Reading substitutions in a minibinder against TorD

The target is the molecular chaperone TorD from Shewanella: MKAALDKNQLEEYQGLACILHNVLFFDPNESLINGFIQHDVISSWPDFSGTKSEQEAKDRVQRYLEAWAPEQLLSLKLDYAQLFYGPGEPKAAPWGSVYLSERQLLNGESTQALMQFYQDRQVTFELDSNQPVDHLGLYFAVLDQIFAQLQQDNSEALRQNAILLLQQHLLPWSGRCLEFMYEYAQTDFYKGIAILTQNYLDEISKVLNVVPLTKQLFR

The starting binder, our first template, is: VIKLEPMDPPAMFRLFLRRLIREILEELAEEGASEEEIEEVEEELEELKEEIAEPYEAAWEAERRRRR

In silico complex, binder last:
Amino acid sequence: MKAALDKNQLEEYQGLACILHNVLFFDPNESLINGFIQHDVISSWPDFSGTKSEQEAKDRVQRYLEAWAPEQLLSLKLDYAQLFYGPGEPKAAPWGSVYLSERQLLNGESTQALMQFYQDRQVTFELDSNQPVDHLGLYFAVLDQIFAQLQQDNSEALRQNAILLLQQHLLPWSGRCLEFMYEYAQTDFYKGIAILTQNYLDEISKVLNVVPLTKQLFR
Amino acid sequence: VIKLEPMDPPAMFRLFLRRLIREILEELAEEGASEEEIEEVEEELEELKEEIAEPYEAAWEAERRRRR
Repeated sequence: MKAALDKNQLEEYQGLACILHNVLFFDPNESLINGFIQHDVISSWPDFSGTKSEQEAKDRVQRYLEAWAPEQLLSLKLDYAQLFYGPGEPKAAPWGSVYLSERQLLNGESTQALMQFYQDRQVTFELDSNQPVDHLGLYFAVLDQIFAQLQQDNSEALRQNAILLLQQHLLPWSGRCLEFMYEYAQTDFYKGIAILTQNYLDEISKVLNVVPLTKQLFR
Repeated sequence: VIKLEPMDPPAMFRLFLRRLIREILEELAEEGASEEEIEEVEEELEELKEEIAEPYEAAWEAERRRRR
């Protein structure tokens, strides 16, 4: 049995999960962008794959940040809205049940399975009642918590929670969602974030030896 | 209970500090420091990181609570 992830890796994966949770789950604001600039987030973002795709994604976000002006916030909010919220059909609907159910509706059987998964592991959210638990951004909040817990107690049970979340509940659909995000994003910010998010998921899947379940996608 | 509150500024700050530590250790290796010397410096830098990051996080959390 190989030793569990070291504390430095866990801290890094937790921090990235926290950032991705905030980028994906919340409507963007100036504080988010100023944070990326002030803390030099892109230059500090690890190189996981070393591929051209990874570097191009970082360059894309960095160019957006270098050109940032407050007047761009409206267009950034509009890009977020058309990708994830509406009005109308979001271009990259951020809920797993949209991809995993034949009717492509919220709160399908996959959502109920995820709720049971969380209940069995005593994962709860302080959610506004309007968001289904299978929102893409919420998985990163859970990963943030799991990686934090692993730093305190590097247990196999906690590792299995991360593995099962990825294998059964996220990765079967997230790749299609992130492909749509990349394809339809109107800003270099969200185009680059789509690739960096996929790159992050690939990294933690590799390190945790996760093989995603194959599921039929209806979108 | 997972709280859905913005905690990205502390996470971003820690990410920046980790980059600085990595760069320092890489410079030591390029200068010929032994693996033992690098490990000792790394332990010292990790302790300093926590000393810097913890007050930042506490201040961020206090400010967030005040704005509620």

All structures and binding effects here are model predictions, and experiments might show something different.

Is the M12P+E42D+Y56H mutant predicted to bind more strongly than the template?

Result: No, far more weakly, and it cannot be placed reliably. In the template, binder Met12 nestles among target Ile19, Gly35, Phe36, His39 and Val41, while binder Glu42 and Tyr56 hydrogen-bond to target Asn8 and His39. Proline could both vacate that largely nonpolar pocket and distort the first helix.

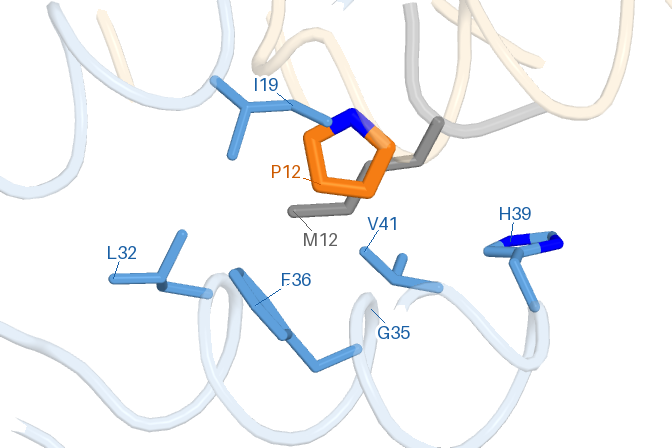
M12P beside target Ile19, Phe36, His39 and Val41, with the old side chain gray, the new one orange and target residues blue. Dashes in these pictures mark polar contacts in a single prediction; the discussion ignores those that don't recur across predictions.

What consequence does I2Y+R18I+R22Q have for predicted binding?

Result: Binding becomes much weaker, with no dependable pose. The template's Ile2 lies against target Phe125, Ala141, Val142 and Gln145, its backbone hydrogen-bonded to that of Thr124 and Glu126. Tyrosine may be too bulky there. The other substitutions remove positive charge near target Glu11 and Glu12.

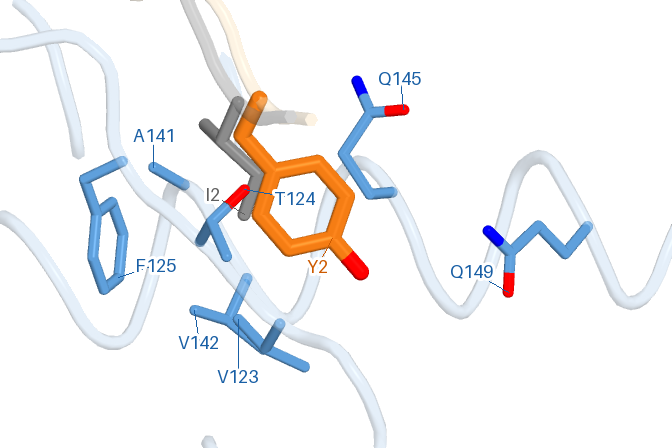
I2Y with target Thr124, Phe125, Ala141, Val142 and Gln145.

How does I2L+R14A+L15M+K49E affect modelled binding strength?

Result: It decreases sharply, and the mutant's position is uncertain. Binder Arg14 and Lys49 lose the positive charges that form salt bridges with target Glu11, and Glu49 could repel it. The nonpolar swaps look milder, but their effects cannot be separated.

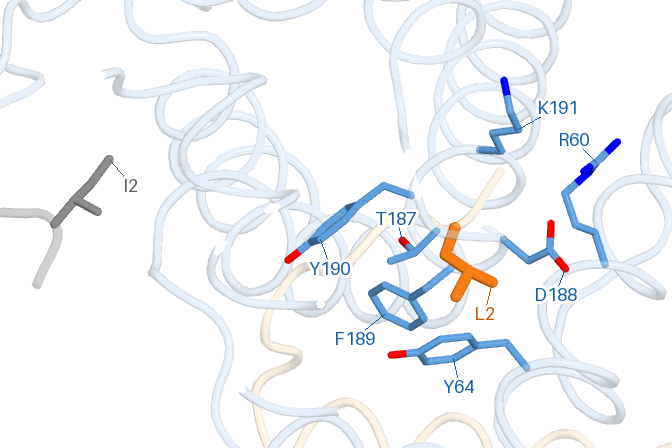
I2L, with the mutant laid onto the template's pose, and target Arg60, Tyr64 and Thr187 through Lys191.

Is R18H+E50K expected to bind more strongly than the template?

Result: No, more weakly, without a trustworthy pose. Replacing binder Glu50 should relieve repulsion from target Glu11. However, binder Arg18 reaches across target Asn8, Glu11 and Glu12, and a shorter, mostly neutral histidine may suit that acidic patch less well.

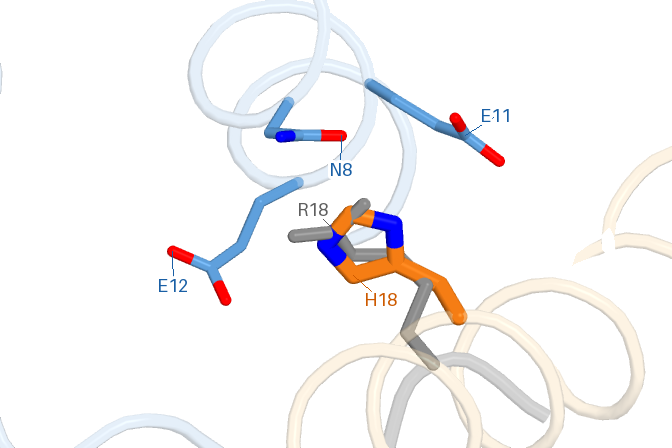
R18H with target Asn8, Glu11 and Glu12.

What does P9A+E42Q do to predicted binding?

Result: Binding becomes stronger, and this mutant becomes the template. Binder Ala9 only grazes target His39, as proline did, and Gln42 gives up the hydrogen bond to target Asn8. Binder Phe16 gains contact with His39, while Arg18 loses its packing against target Glu11. These shifts do not clearly explain the gain.

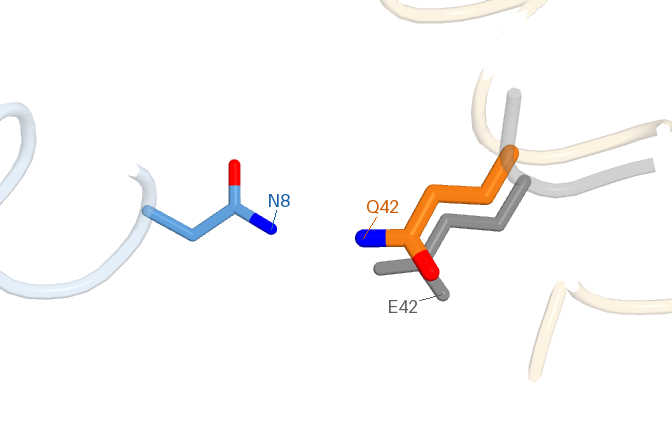
E42Q beside target Asn8.

What is the impact of V1G+M7K on computed binding strength?

Result: It is essentially unaffected, so the template stays. Binder Gly1 loses most of valine's contact with target Glu126. Binder Lys7 keeps methionine's hydrogen bond to target Asn22, which uses the binder's backbone and so needs no particular side chain.

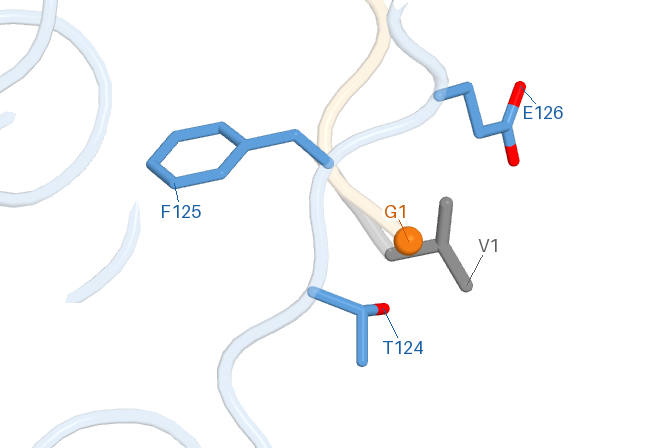
V1G with target Thr124, Phe125 and Glu126.

Is D8W+M12S+L15Y+Q42H a stronger predicted binder than the template?

Result: No, far weaker, and no convincing pose emerges. Small, polar serine probably cannot fill the pocket of binder Met12. Tyrosine may also crowd the site where binder Leu15 meets target Leu16, Val41, Ser44 and Trp45.

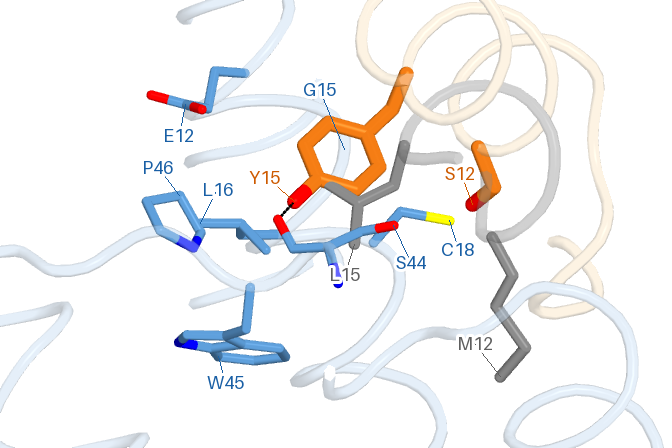
L15Y and M12S, with target residues including Leu16, Cys18, Ser44 and Trp45.

What consequence does D8A+R22K+W60V have for modelled binding?

Result: Binding becomes stronger, giving a new template. Binder Ala8 rests on target Asn22 as aspartate did, and binder Leu4 gains contact with target Phe125. Yet binder Arg18 and position 22 both lose salt bridges to target Glu12, and position 60 has no lasting target contact, so the cause is unclear.

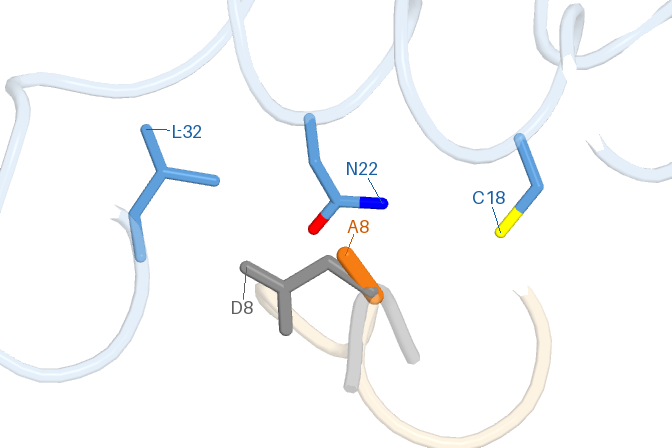
D8A with target Cys18, Asn22 and Leu32.

How does L4E+P6Y+K49N change predicted binding strength?

Result: It decreases greatly. Binder Leu4 sits among target Phe25, Phe125, Leu127 and Leu138. Glutamate gains hydrogen bonds around target Ser129 but leaves Phe125 and Leu138 and approaches the like-charged Asp128. Binder Tyr6 adds contact with target Leu32, while Asn49 loses the salt bridge to target Glu11. The new contacts apparently cannot repay these losses.

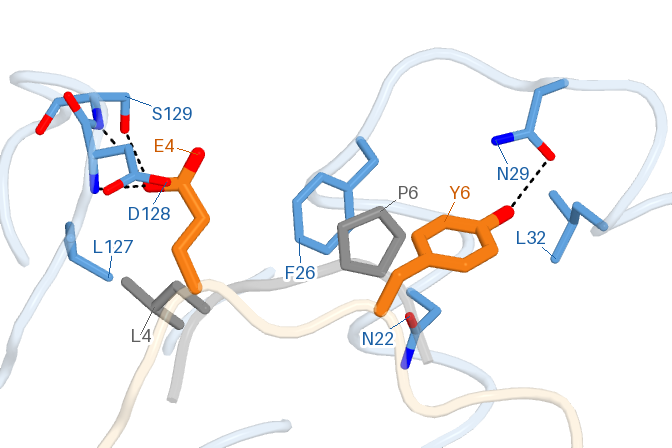
L4E and P6Y with target Phe26, Leu32, Leu127, Asp128 and Ser129.

Does the model make M7V+R14N+R18V a stronger binder than the template?

Result: No, a weaker one. Binder Val7 preserves the backbone hydrogen bond to target Asn22, but neither Asn14 nor Val18 can replace arginine's salt bridge to target Glu11. Lost charge pairing is the likely cost.

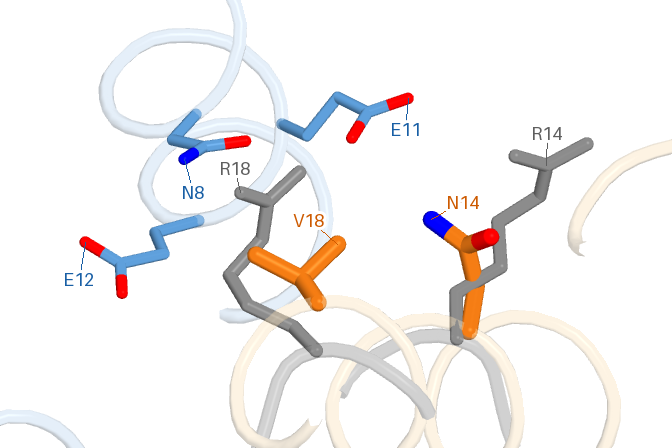
R18V and R14N with target Asn8, Glu11 and Glu12.

What follows for predicted binding from L15W+R19N?

Result: Binding becomes weaker. Binder Trp15 spreads onto target Glu12, Gly15, Ile19 and Pro46 and hydrogen-bonds to Ser44, but leaves Trp45. Binder Asn19 also bonds to Ser44, giving up arginine's salt bridge to target Asp40, and binder Arg18 loses its bridge to target Glu11. Broader contact seems not to compensate.

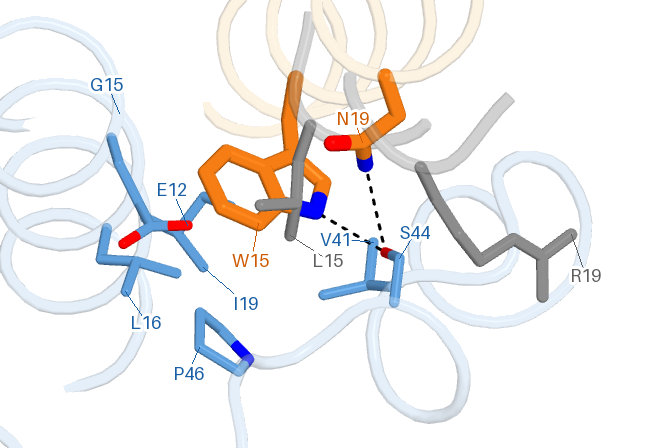
L15W and R19N with target Leu16, Ile19, Val41, Ser44 and Pro46.

What impact does P6V+M7F+A8Y+R19Y have on expected binding strength?

Result: It decreases. Binder Tyr8 gains hydrogen bonds to target Ser31 and the Leu32 backbone. However, binder Val6 leaves target Phe26 and Phe7 loses the backbone bond to target Asn22, suggesting a displaced loop. Binder Tyr19 still lies against target Ser43 and Ser44 but has no charge to pair with Asp40.

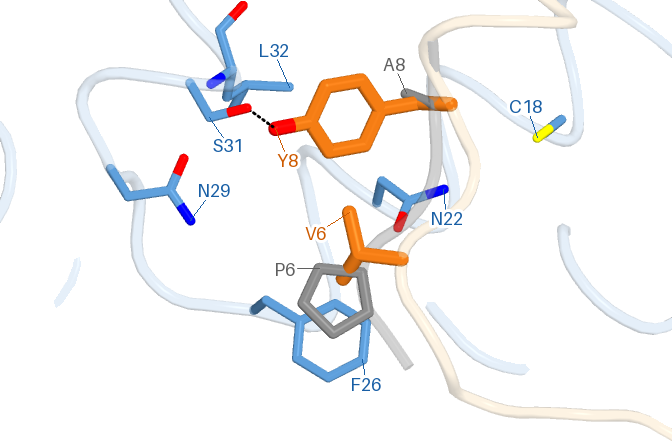
A8Y and P6V with target Asn22, Phe26, Ser31 and Leu32.

Is A11M+R19G+E46L predicted to bind more strongly than the template?

Result: No, far more weakly. Binder Ala11 fits against target Gly15 and Cys18; methionine also reaches Gln14 but may be too large for so close an approach. Binder Gly19 loses the salt bridge to target Asp40 and could loosen its own helix. Binder Leu46 trades an unfavorable charge near target Glu11 for contact with Asn8, without rescuing the mutant.

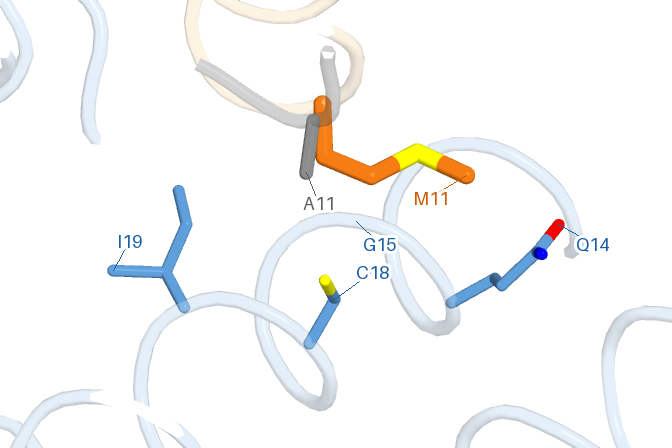
A11M with target Gln14, Gly15, Cys18 and Ile19.

What consequence does L4K+E46S have for computed binding?

Result: Binding becomes weaker. Binder Ser46 removes a negative charge near target Glu11, which ought to help. But binder Lys4 abandons leucine's hydrophobic pocket and only skims target Phe26, Glu126 and Leu127, probably the larger effect.

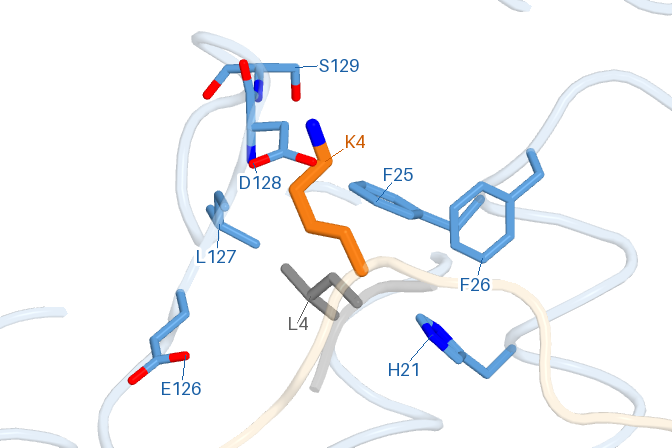
L4K with target Phe25, Phe26, Glu126 and Leu127.

How does V1T+K3S+L4F+F16R affect predicted binding strength?

Result: It decreases. Binder Phe4 also misses leucine's pocket, merely brushing target Phe26 and Leu127, so shape seems to matter as well as hydrophobicity. Binder Arg16 gains a salt bridge to target Asp40, but binder Arg19 loses its own. Binder Thr1 and Ser3 make only light contact.

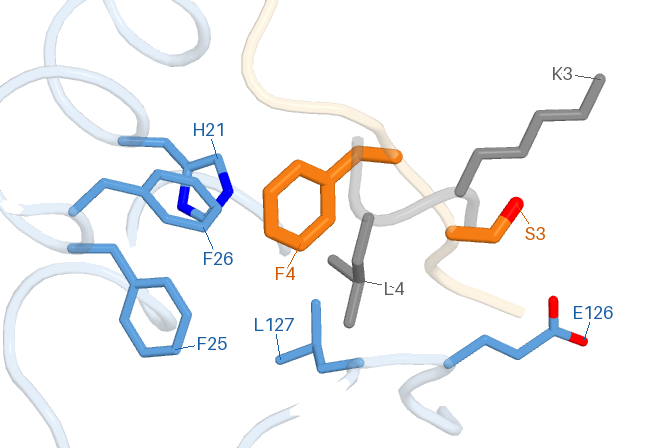
L4F and K3S, with the template laid onto the mutant's pose, and target His21, Phe25, Phe26, Glu126 and Leu127.

Is V1G+F13L+E51A+E54K a stronger modelled binder than the template?

Result: Yes, stronger, and it becomes the template. Binder Leu13 keeps phenylalanine's contact with target His39, and binder Phe16 now reaches target Asp40, while binder Tyr56 loses its hydrogen bond to His39. V1G appeared earlier in a neutral mutant. Binder positions 51 and 54 make no persistent target contact, though shedding their negative charges might help opposite an acidic surface. No single substitution can be credited.

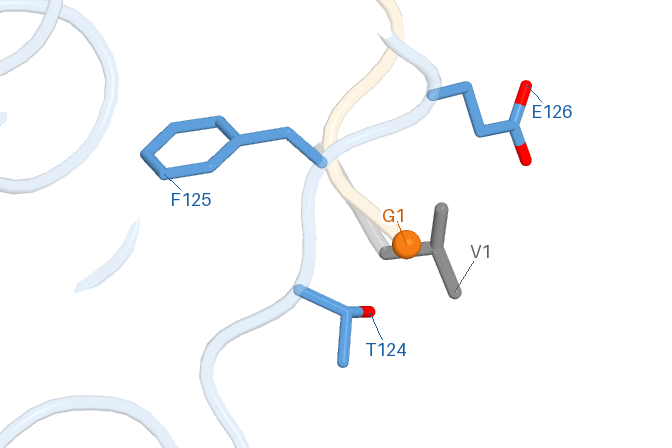
V1G with target Thr124, Phe125 and Glu126.

What does G1S+M12Y do to predicted binding?

Result: Binding becomes much weaker. Binder Ser1 adds contact with target Thr124 and Glu126, and Tyr12 touches the same pocket residues as methionine, so the contacts alone do not explain it. A rigid ring with a polar hydroxyl may fit that pocket less well than a flexible, nonpolar chain.

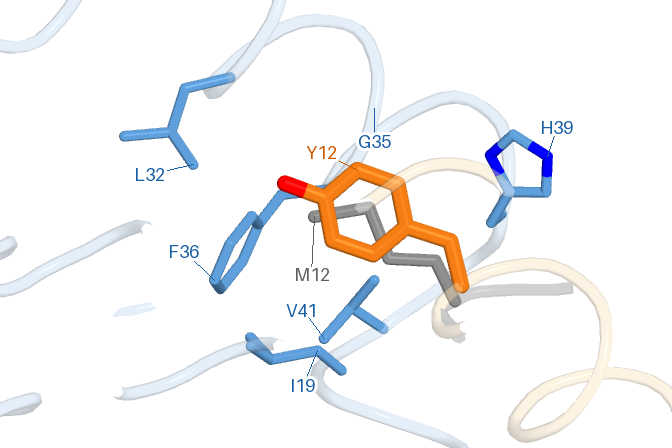
M12Y with target Ile19, Gly35, Phe36, His39 and Val41.

What is the impact of L20K+Q42E+Y56F on expected binding strength?

Result: It is about the same, so the template stays. Binder Glu42 restores the hydrogen bond to target Asn8, apparently to little effect. Binder Phe56 grazes target His39 as tyrosine did, and position 20 stays clear of the target.

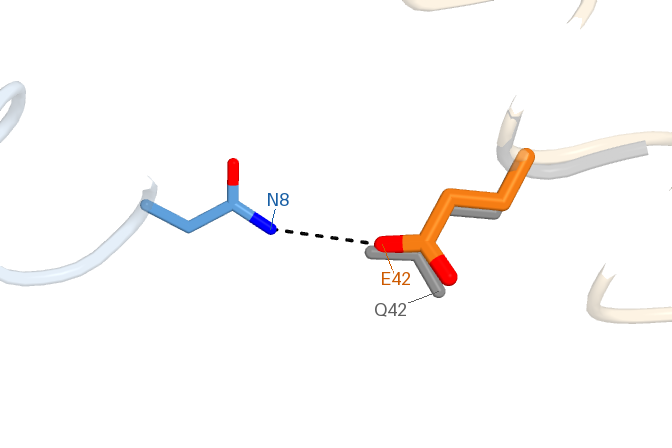
Q42E beside target Asn8.

The best design carries V1G+D8A+P9A+F13L+R22K+E42Q+E51A+E54K+W60V. It has a confidently modelled interface and is predicted to bind far better than the starting binder.

Its sequence is: GIKLEPMAAPAMLRLFLRRLIKEILEELAEEGASEEEIEEVQEELEELKEAIAKPYEAAVEAERRRRR

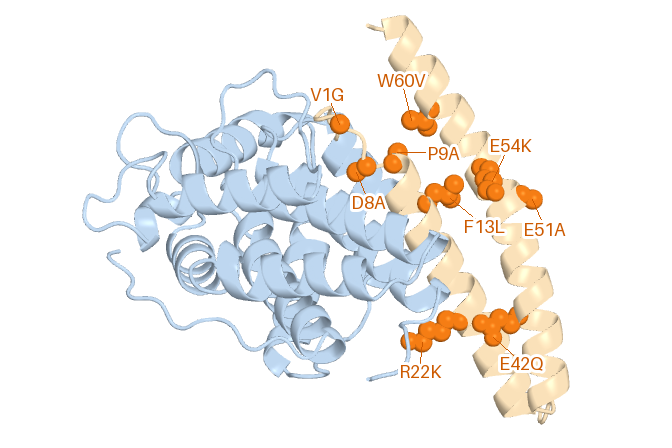
The final complex, with the target pale blue, the binder pale orange and side chains that differ from the start as orange spheres.

What, then, does TorD want from a binder? Since substitutions always came in groups, the answers are inferences. The predictions favor nonpolar side chains of the right shape: binder Ile2 against target Phe125 and Val142, Leu4 among target Phe25, Leu127 and Leu138, Met12 beside target Ile19 and Phe36, and Leu15 against target Leu16 and Trp45. They also favor a small residue at binder position 11, and a loop that keeps Pro6 on target Phe26 and its backbone bonds to target Asn22, Thr124 and Glu126.

Around these anchors they favor positive charge, with binder Arg14, Arg18 and Lys49 facing the acidic patch at target Glu11, and binder Arg19 paired with target Asp40. Binder positions 1, 42 and 56 allow some variation. The predictions argue against charged or aromatic replacements at the nonpolar anchors, proline or serine at position 12, and trading those positive charges for extra contact.